# Tuning a minibinder against a Cryobacterium heme-binding protein

The surface this binder covers on the Cryobacterium heme-binding protein takes in a helical stretch, parts of neighbouring strands and several loops, with a mix of aromatic, aliphatic and charged side chains. The binder is a helical minibinder of 65 residues.

Target sequence: MTEQQPYAVVGNNDGFELRRYPEHLVAEVITTGPFEDAGNRAFRYLFAYISGENSVRQKVAMTAPVVQAEASTKIAMTAPVVQEAVGGKPGDPGEKGAFRVAFVLPTGLTIETAPQPTSPQVRLRSIPGSLTAAVRYRGRWDEAGYARHLELLRGAIAASGFTAWGEPRFARFDPPFMPSFLRRNEVLLDIVPTEAETRP

Starting binder sequence: SAMEAELQQVRADYAQYRQLLQIFSPDALGPDASDEQRADFAENMEEIDAKERRALQEVYDKYLQ

The two are predicted to dock like this:
């Protein structure tokens, strides 16, 4: 059973669900290539990390003094798998770009306590808590579907008195053998209330 | 047995990893997948298979020493 990334639903607006995400830890890889290939290219590094290509300090309870030993360990993954563009510049459609692909790590791990990656391709990053707008849709995840739902999300955010912040994120929950009407995809974008940004 | 429980846990873990690969690679299993997409998927699947084989062997070695 896969642990789910926690969040609180704090509202529903026309066009998106309003969520509060707590601070959380991710293991991430930056990869280059077409949008549709980023997850596949990143998978082996992230899989290696969660399946044991890491170091962990393991404390063994004994009489004093306490003996510490390092061991590799497996890390449970949470859903969803998250992908976002890197660099902020408009990229050519269908061309190679840079993407950050991440696993959300289980609650209770921090950057200080998590097993450290042994591969230079994998980085741990702590993500601050956020207010986030999410739109859920069904169907294939492809670049055209993503772009359309992102455009709708940005319009809905603006119409609701919020200001979007940061890069959009794409989340997948279901494998492609799931019937398309059941596959869940999300586009997420962090937001702040527009009034909060204009008042010192 | 303890060995059987550990073998079953390894198999369950690796079934989950294969499911996640499919989530990561939505177009690689479709009719329009490029040769590169198919090759990347196959390489990822082989890595999962190889690690499972090693993990299963480690369980056997632990109990049949």
């Amino acid at each position: 059973m896969t642990e789910q990334q926690p969040y609180a639903v704090v509202g529903n607006n026309d066009g998106f669900e309003l969520r509060r995400y707590p601070e959380h830890l991710v293991a991430e890889v930056i990869t280059t290539g077409p949008f549709e290939d980023a997850g596949n290219r990143a998978f082996r590094y992230l899989f290696a990390y969660i399946s044991g290509e890491n170091s962990v300090r393991q404390k063994v309870a004994m009489t004093a003094p306490v003996v510490q030993a390092e061991a590799s360990t497996k890390i449970a993954m949470t859903a969803p798998v998250v992908q976002e563009a890197v660099g902020g510049k408009p990229g050519d459609p269908g061309e190679k770009g840079a993407f950050r692909v991440a696993f959300v790590l289980p609650t209770g791990l921090t950057i200080e306590t998590a097993p450290q990656p042994t591969s230079p391709q994998v980085r741990l990053r702590s993500i601050p808590g956020s207010l986030t707008a999410a739109v859920r849709y069904r169907g294939r995840w492809d670049e055209a579907g993503y772009a359309r739902h992102l455009e709708l999300l940005r319009g809905a955010i603006a119409a609701s008195g919020f200001t979007a912040w940061g890069e959009p994120r794409f989340a997948r929950f279901d494998p492609p053998f799931m019937p398309s009407f059941l596959r869940r995809n999300e586009v997420l974008l962090d937001i702040v209330p527009t009034e909060a940004e204009t008042r010192p | 047995s303890a060995m059987e429980a550990e073998l079953q846990q390894v198999r369950a873990d690796y079934a989950q990893y294969r499911q996640l690969l499919q989530i990561f690679s939505p177009d690689a299993l479709g009719p329009d997948a490029s040769d590169e997409q198919r090759a990347d998927f196959a390489e990822n699947m082989e890595e999962i298979d190889a690690k499972e084989r090693r993990a299963l062997q480690e369980v056997y070695d632990k109990y049949l020493q």

Every complex here is a computed model, and every binding outcome is a prediction drawn from those models rather than a measurement. Each trial makes one change to the best design so far and is compared with it.

## 1. Tyr14Phe

Predicted binding with Tyr14Phe holds about level. The change removes a hydroxyl from an aromatic ring in the binder's first helix. Neither version can be placed reliably on the target, so there are no contacts to compare, and the starting design stays.

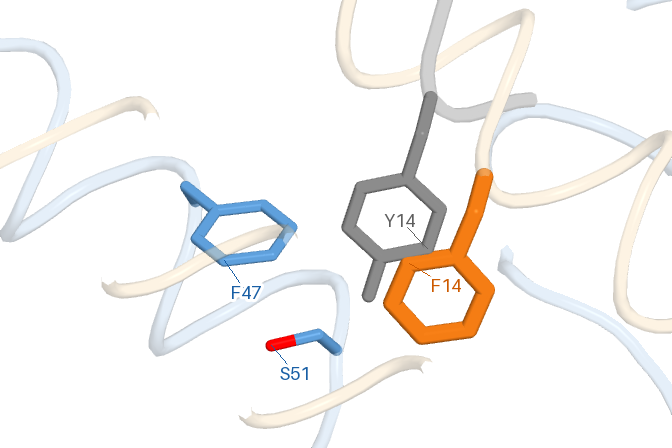
Tyr14Phe with target Phe47 and Ser51, showing the old side chain in gray, the new one in orange and target residues in blue. Throughout, dashed lines are the polar contacts of just the one model drawn; some don't hold up in repeat predictions, and the text doesn't count them.

## 2. Asp27Lys

The Asp27Lys variant is predicted to associate with the target more readily than the best design so far. With aspartate in this binder loop position, the docking is uncertain. With lysine, the binder takes a defined position, and the new side chain lies against target Glu36 in a salt bridge. Offering a positive charge to an acidic neighbour is the likely benefit. Lys27 is carried forward.

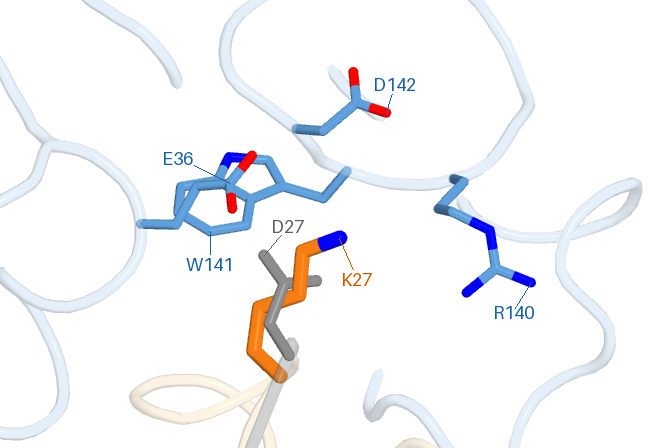
Asp27Lys with target Glu36, Arg140, Trp141 and Asp142.

## 3. Phe24Leu

Applied to the best design so far, Phe24Leu is roughly neutral for predicted binding. Binder Phe24, at the end of the first helix, nestles among target Gly39, Phe43, Leu46, Val81, Val101 and Phe103. Leucine loses Leu46 and Val101 but keeps the rest, along with a main-chain hydrogen bond to target Asn40, while binder Leu20 picks up target Met77. The pocket seems to accept a smaller hydrophobic group, but with no clear gain, Phe24 stays.

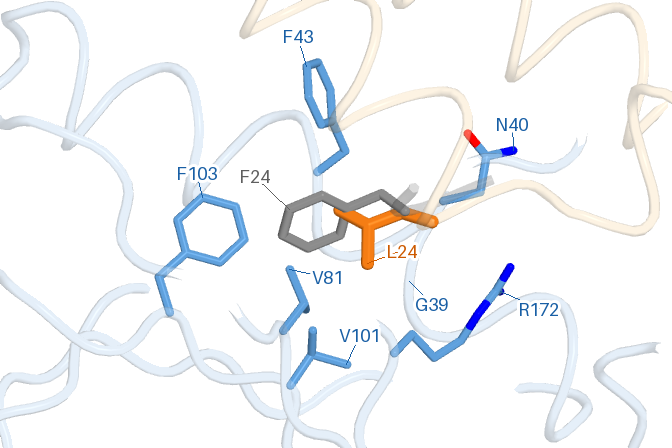
Phe24Leu with target Gly39, Asn40, Phe43, Val81, Val101, Phe103 and Arg172.

## 4. Glu47Arg

In the modelled complex, Glu47Arg is a strongly affinity-reducing change. Binder Glu47, in the second helix, rests against target Phe47, and with arginine the binder no longer docks convincingly. Target Arg44 is nearby, so repulsion between positive charges is a plausible cause. The change is dropped.

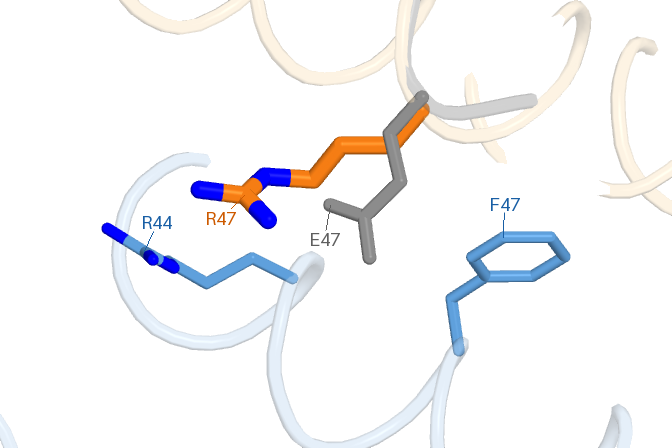
Glu47Arg with target Arg44 and Phe47.

## 5. Asp40His

Predicted binding with Asp40His worsens sharply. Binder Asp40, in the second helix, only grazes target Asn40, yet the histidine variant has no dependable placement. So light a contact does not explain so large a loss. The negative charge or small size of aspartate may matter indirectly, and it is retained.

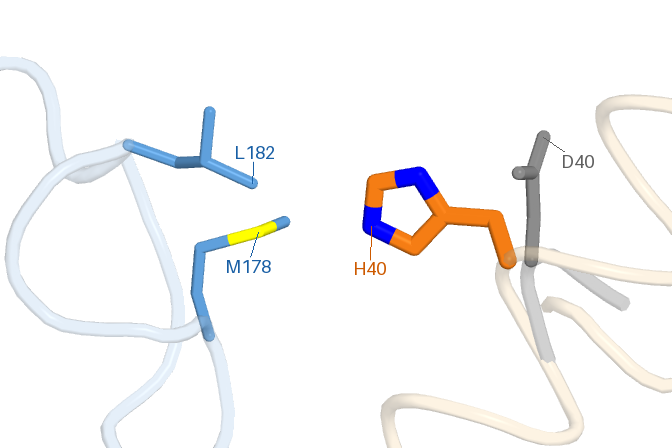
Asp40His with target Met178 and Leu182, with the old binder laid onto the new pose.

## 6. Ile48Leu

The Ile48Leu variant is expected to associate far less readily than the best design so far. From the second helix, binder Ile48 presses against target Phe43 and Phe47, whereas leucine leaves the binder's position unresolved. The two side chains have the same size and differ in where they branch, which suggests that shape matters against these rings as well as hydrophobicity. Ile48 stays.

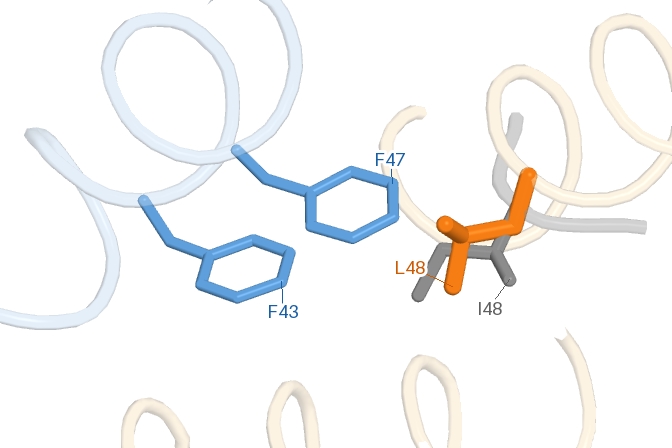
Ile48Leu with target Phe43 and Phe47.

## 7. Glu47Asn

Applied to the best design so far, Glu47Asn disfavors predicted binding. The glutamate's contact with target Phe47 gives way to a complex too uncertain to interpret. Asparagine is shorter, still polar and a poorer helix former, so it may both cover the ring less well and unsettle the binder's second helix. It is not kept.

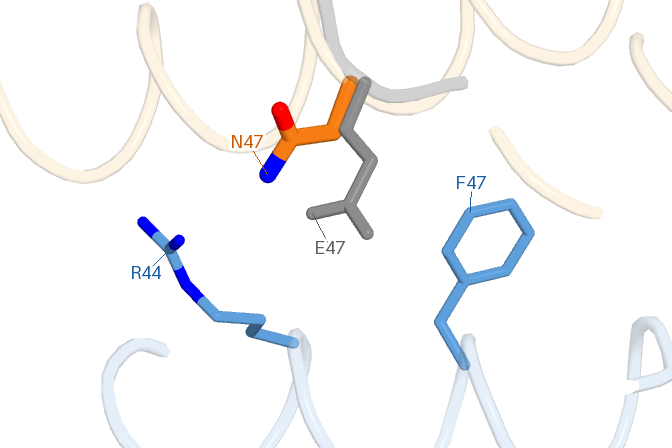
Glu47Asn with target Arg44 and Phe47.

## 8. Leu21Tyr

For the binder on this target, Leu21Tyr greatly reduces computed affinity. Binder Leu21, in the first helix, sits against target Phe43, and no trustworthy arrangement emerges with tyrosine. A bulky ring with a polar tip probably fits poorly in this nonpolar space. The change is discarded.

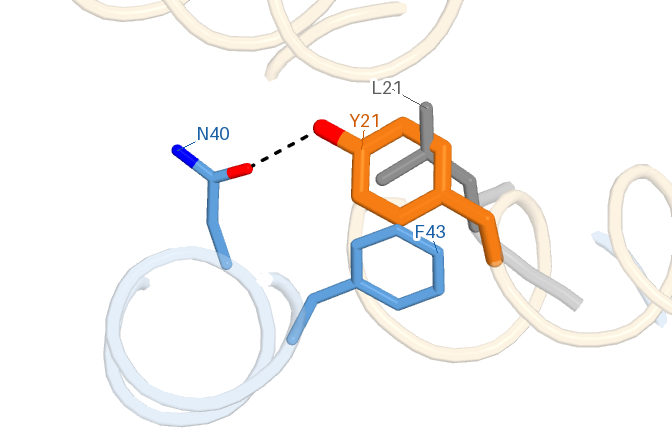
Leu21Tyr with target Asn40 and Phe43.

## 9. Leu21Val

Predicted binding with Leu21Val worsens, though less severely than with tyrosine. The docking again becomes uncertain. Valine may be too short to reach target Phe43 as leucine does, and it is less at home in a helix. With a larger and a smaller residue both losing ground, the position appears to need a close fit, and Leu21 remains.

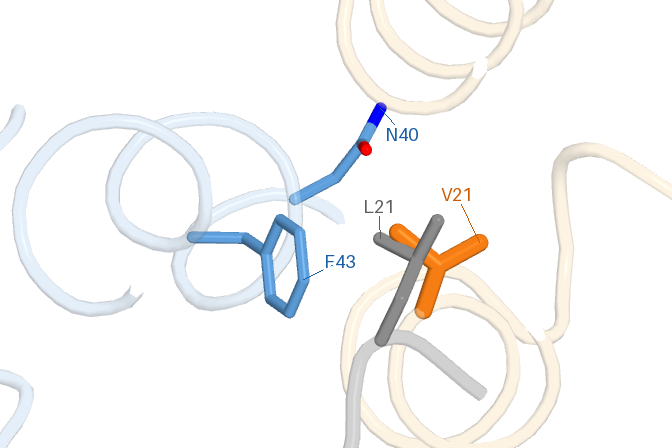
Leu21Val with target Asn40 and Phe43.

## 10. Lys51Gln

The Lys51Gln variant is predicted to associate less readily than the best design so far. Binder Lys51, in the second helix, lies along target Phe47, hydrogen-bonds to target Ser51 and forms a salt bridge with target Glu53. The glutamine variant cannot be positioned with confidence. An amide can still hydrogen-bond but cannot pair charges, so the missing salt bridge is a reasonable suspect. Lys51 stays.

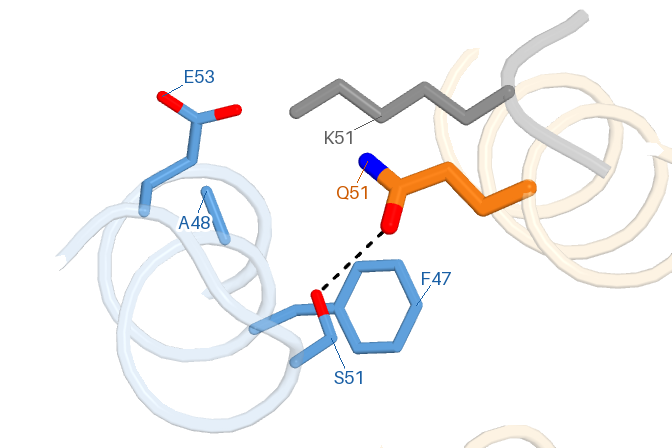
Lys51Gln with target Phe47, Ala48, Ser51 and Glu53.

## 11. Gly30Glu

Applied to the best design so far, Gly30Glu strongly favors predicted binding. Glycine in this binder loop makes no lasting contact, while glutamate reaches target Arg140 and forms a salt bridge with target Arg183. An acid suits this basic patch, and replacing glycine may also steady the loop.

Other contacts shift too. Binder Leu20 gains target Met77, and binder Ile23 gains target Phe173. Binder Phe24 trades its backbone hydrogen bond with target Asn40 for one with Arg172 and leaves Phe103, while binder Gln37 leaves target Asp37. The benefit may therefore extend beyond the new charge pair. Glu30 is carried forward with Lys27.

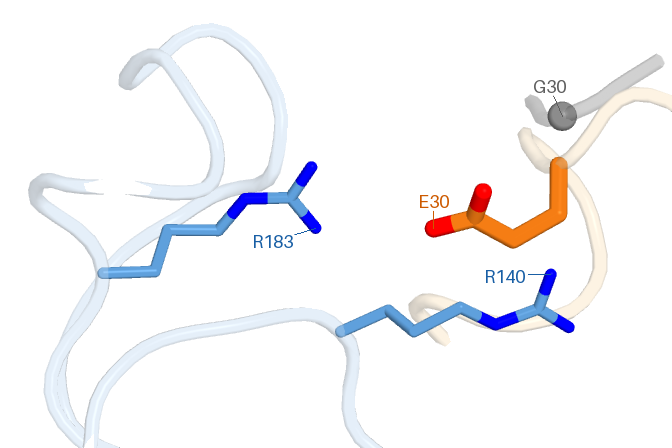
Gly30Glu with target Arg140 and Arg183.

## 12. Leu29Phe

In the modelled complex, Leu29Phe is about affinity-neutral. Leucine in the binder loop just brushes target Pro176, and phenylalanine makes fuller contact with it. Binder Phe24 also regains its hydrogen bond to target Asn40, and binder Gln37 returns to target Asp37. These added contacts bring no clear predicted advantage, so Leu29 stays.

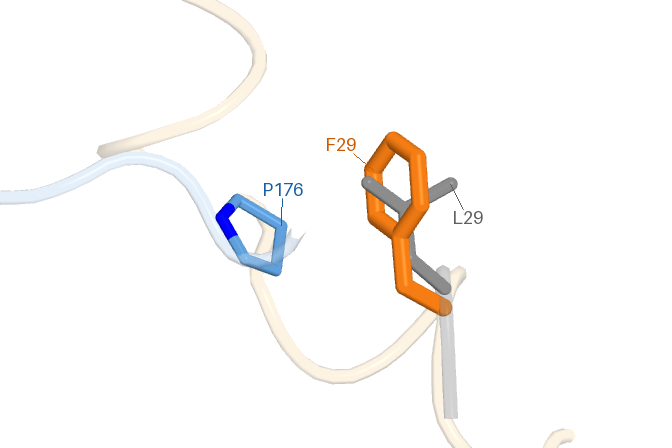
Leu29Phe with target Pro176.

## 13. Gln16Val

Predicted binding with Gln16Val is essentially unchanged. Binder Gln16, in the first helix, skims target Met1 and Met77. Valine makes similarly faint contact with target Thr2, and binder Leu20 loses target Phe43. Position 16 seems to lie at the edge of the interface, where neither side chain contributes much. Gln16 is retained.

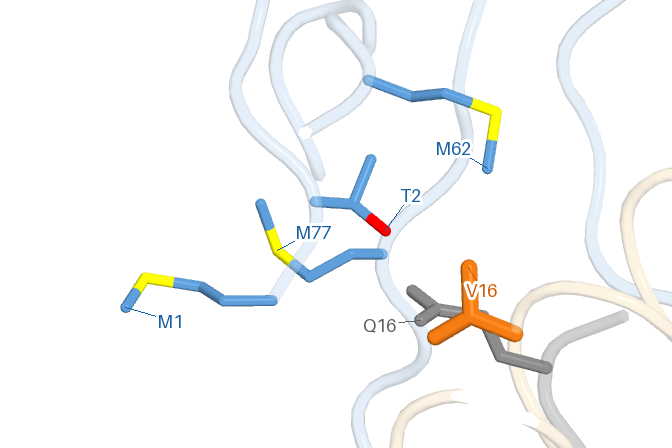
Gln16Val with target Met1, Thr2, Met62 and Met77.

## 14. Glu47Leu

The Glu47Leu variant is expected to associate more readily than the best design so far. Glutamate rests on target Phe47, whereas leucine only lightly meets target Arg44 and Phe47. Elsewhere, binder Gln37 regains target Asp37.

The local contacts do not account well for the gain. One reading that also fits arginine and asparagine is that this position prefers a good helix former without positive charge, ideally a nonpolar one beside the target's ring. Leu47 is carried forward with Lys27 and Glu30.

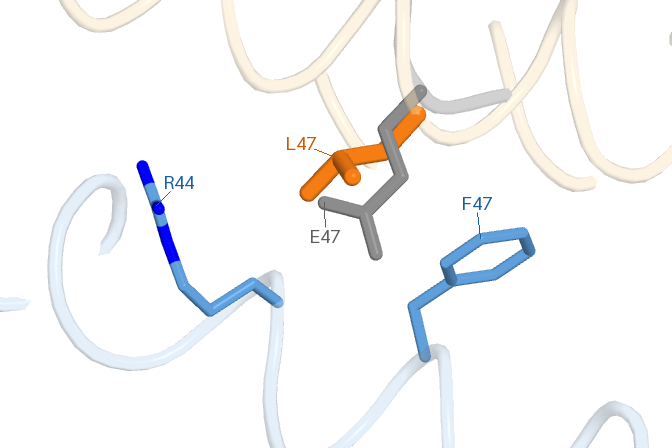
Glu47Leu with target Arg44 and Phe47.

## 15. Tyr17Ile

Applied to the best design so far, Tyr17Ile weakens predicted binding. Binder Tyr17, in the first helix, spreads across target Phe47, Ile50, Ser51 and Met77, and isoleucine keeps only Phe47. Binder Leu20 also loses target Phe43, and binder Lys51 loses both its packing and its hydrogen bond with target Ser51. The long aromatic side chain probably spans a surface that isoleucine cannot, so Tyr17 stays.

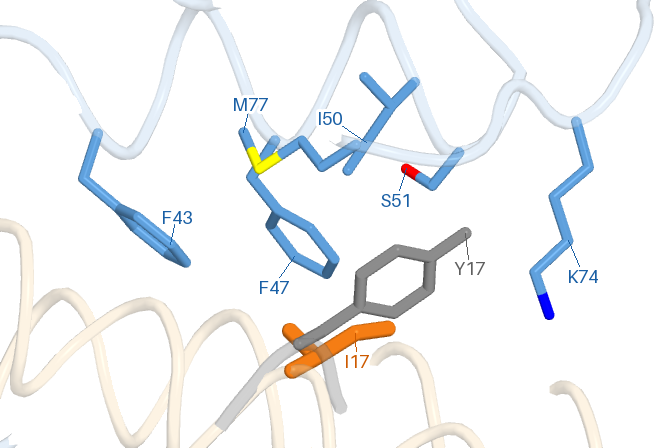
Tyr17Ile with target Phe43, Phe47, Ile50, Ser51, Lys74 and Met77.

## 16. Gln37Tyr

For the binder on this target, Gln37Tyr leaves computed affinity about the same. Binder Gln37, in the second helix, touches and hydrogen-bonds to target Asp37. Tyrosine lies against target Asp37 and Asn40, with a backbone hydrogen bond to the latter.

Binder Phe24 recovers its bond to target Asn40, binder Glu36 pairs with target Arg41, and binder Lys27 is no longer close to the like-charged target Arg140. However, binder Tyr14 loses target Phe47. The gains and losses may cancel, and Gln37 stays.

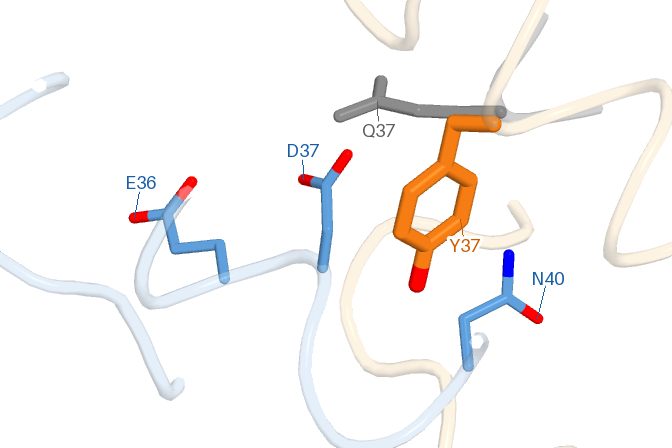
Gln37Tyr with target Glu36, Asp37 and Asn40.

## The resulting design

The best design overall is Asp27Lys + Gly30Glu + Glu47Leu. It is predicted to bind far better than the start, and its interface is modelled with confidence.

Final binder sequence: SAMEAELQQVRADYAQYRQLLQIFSPKALEPDASDEQRADFAENMELIDAKERRALQEVYDKYLQ

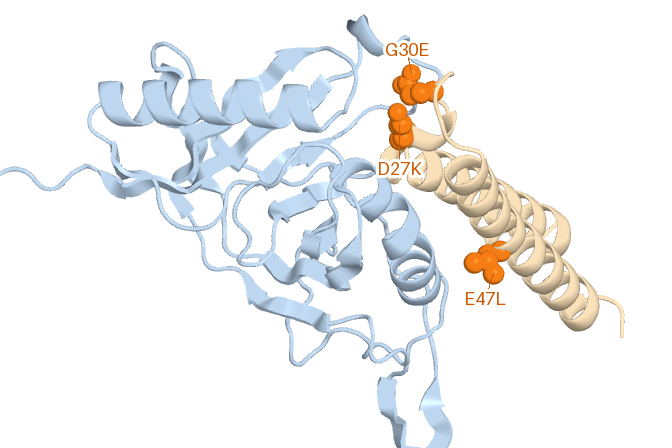
The whole final complex, with the target in pale blue, the binder in pale orange and the side chains of Asp27Lys + Gly30Glu + Glu47Leu as orange spheres.

## What this target wants from a binder

The predictions favor a closely fitted hydrophobic core over target Phe43 and Phe47. On the binder, that means a large aromatic residue at 17, leucine at 21 and isoleucine at 48. Position 24 accepts phenylalanine or leucine in the pocket by target Val81. Binder Ile23 covers target Arg172 through Pro175, and binder Asn44 hydrogen-bonds to target Asn40 and Arg44, though no trial tests either position.

Around that core, the predictions favor complementary charges: binder Lys27 by target Glu36, binder Lys51 by target Glu53, and binder Glu30 by target Arg140 and Arg183. In the final model, Lys27 and Glu30 still touch the target but lack their earlier salt bridges, so matching the local charge may matter more than any exact pairing. Leucine is the best residue tried at binder position 47, and binder Asp40 is worth keeping even though its contacts do not show why.

The predictions argue against shortening binder Tyr17, resizing Leu21, altering the branching of Ile48, neutralizing Lys51, or placing histidine at 40 or arginine or asparagine at 47. The substitutions tried at binder positions 16, 29 and 37 are tolerated, but even those that add contacts bring no clear predicted gain.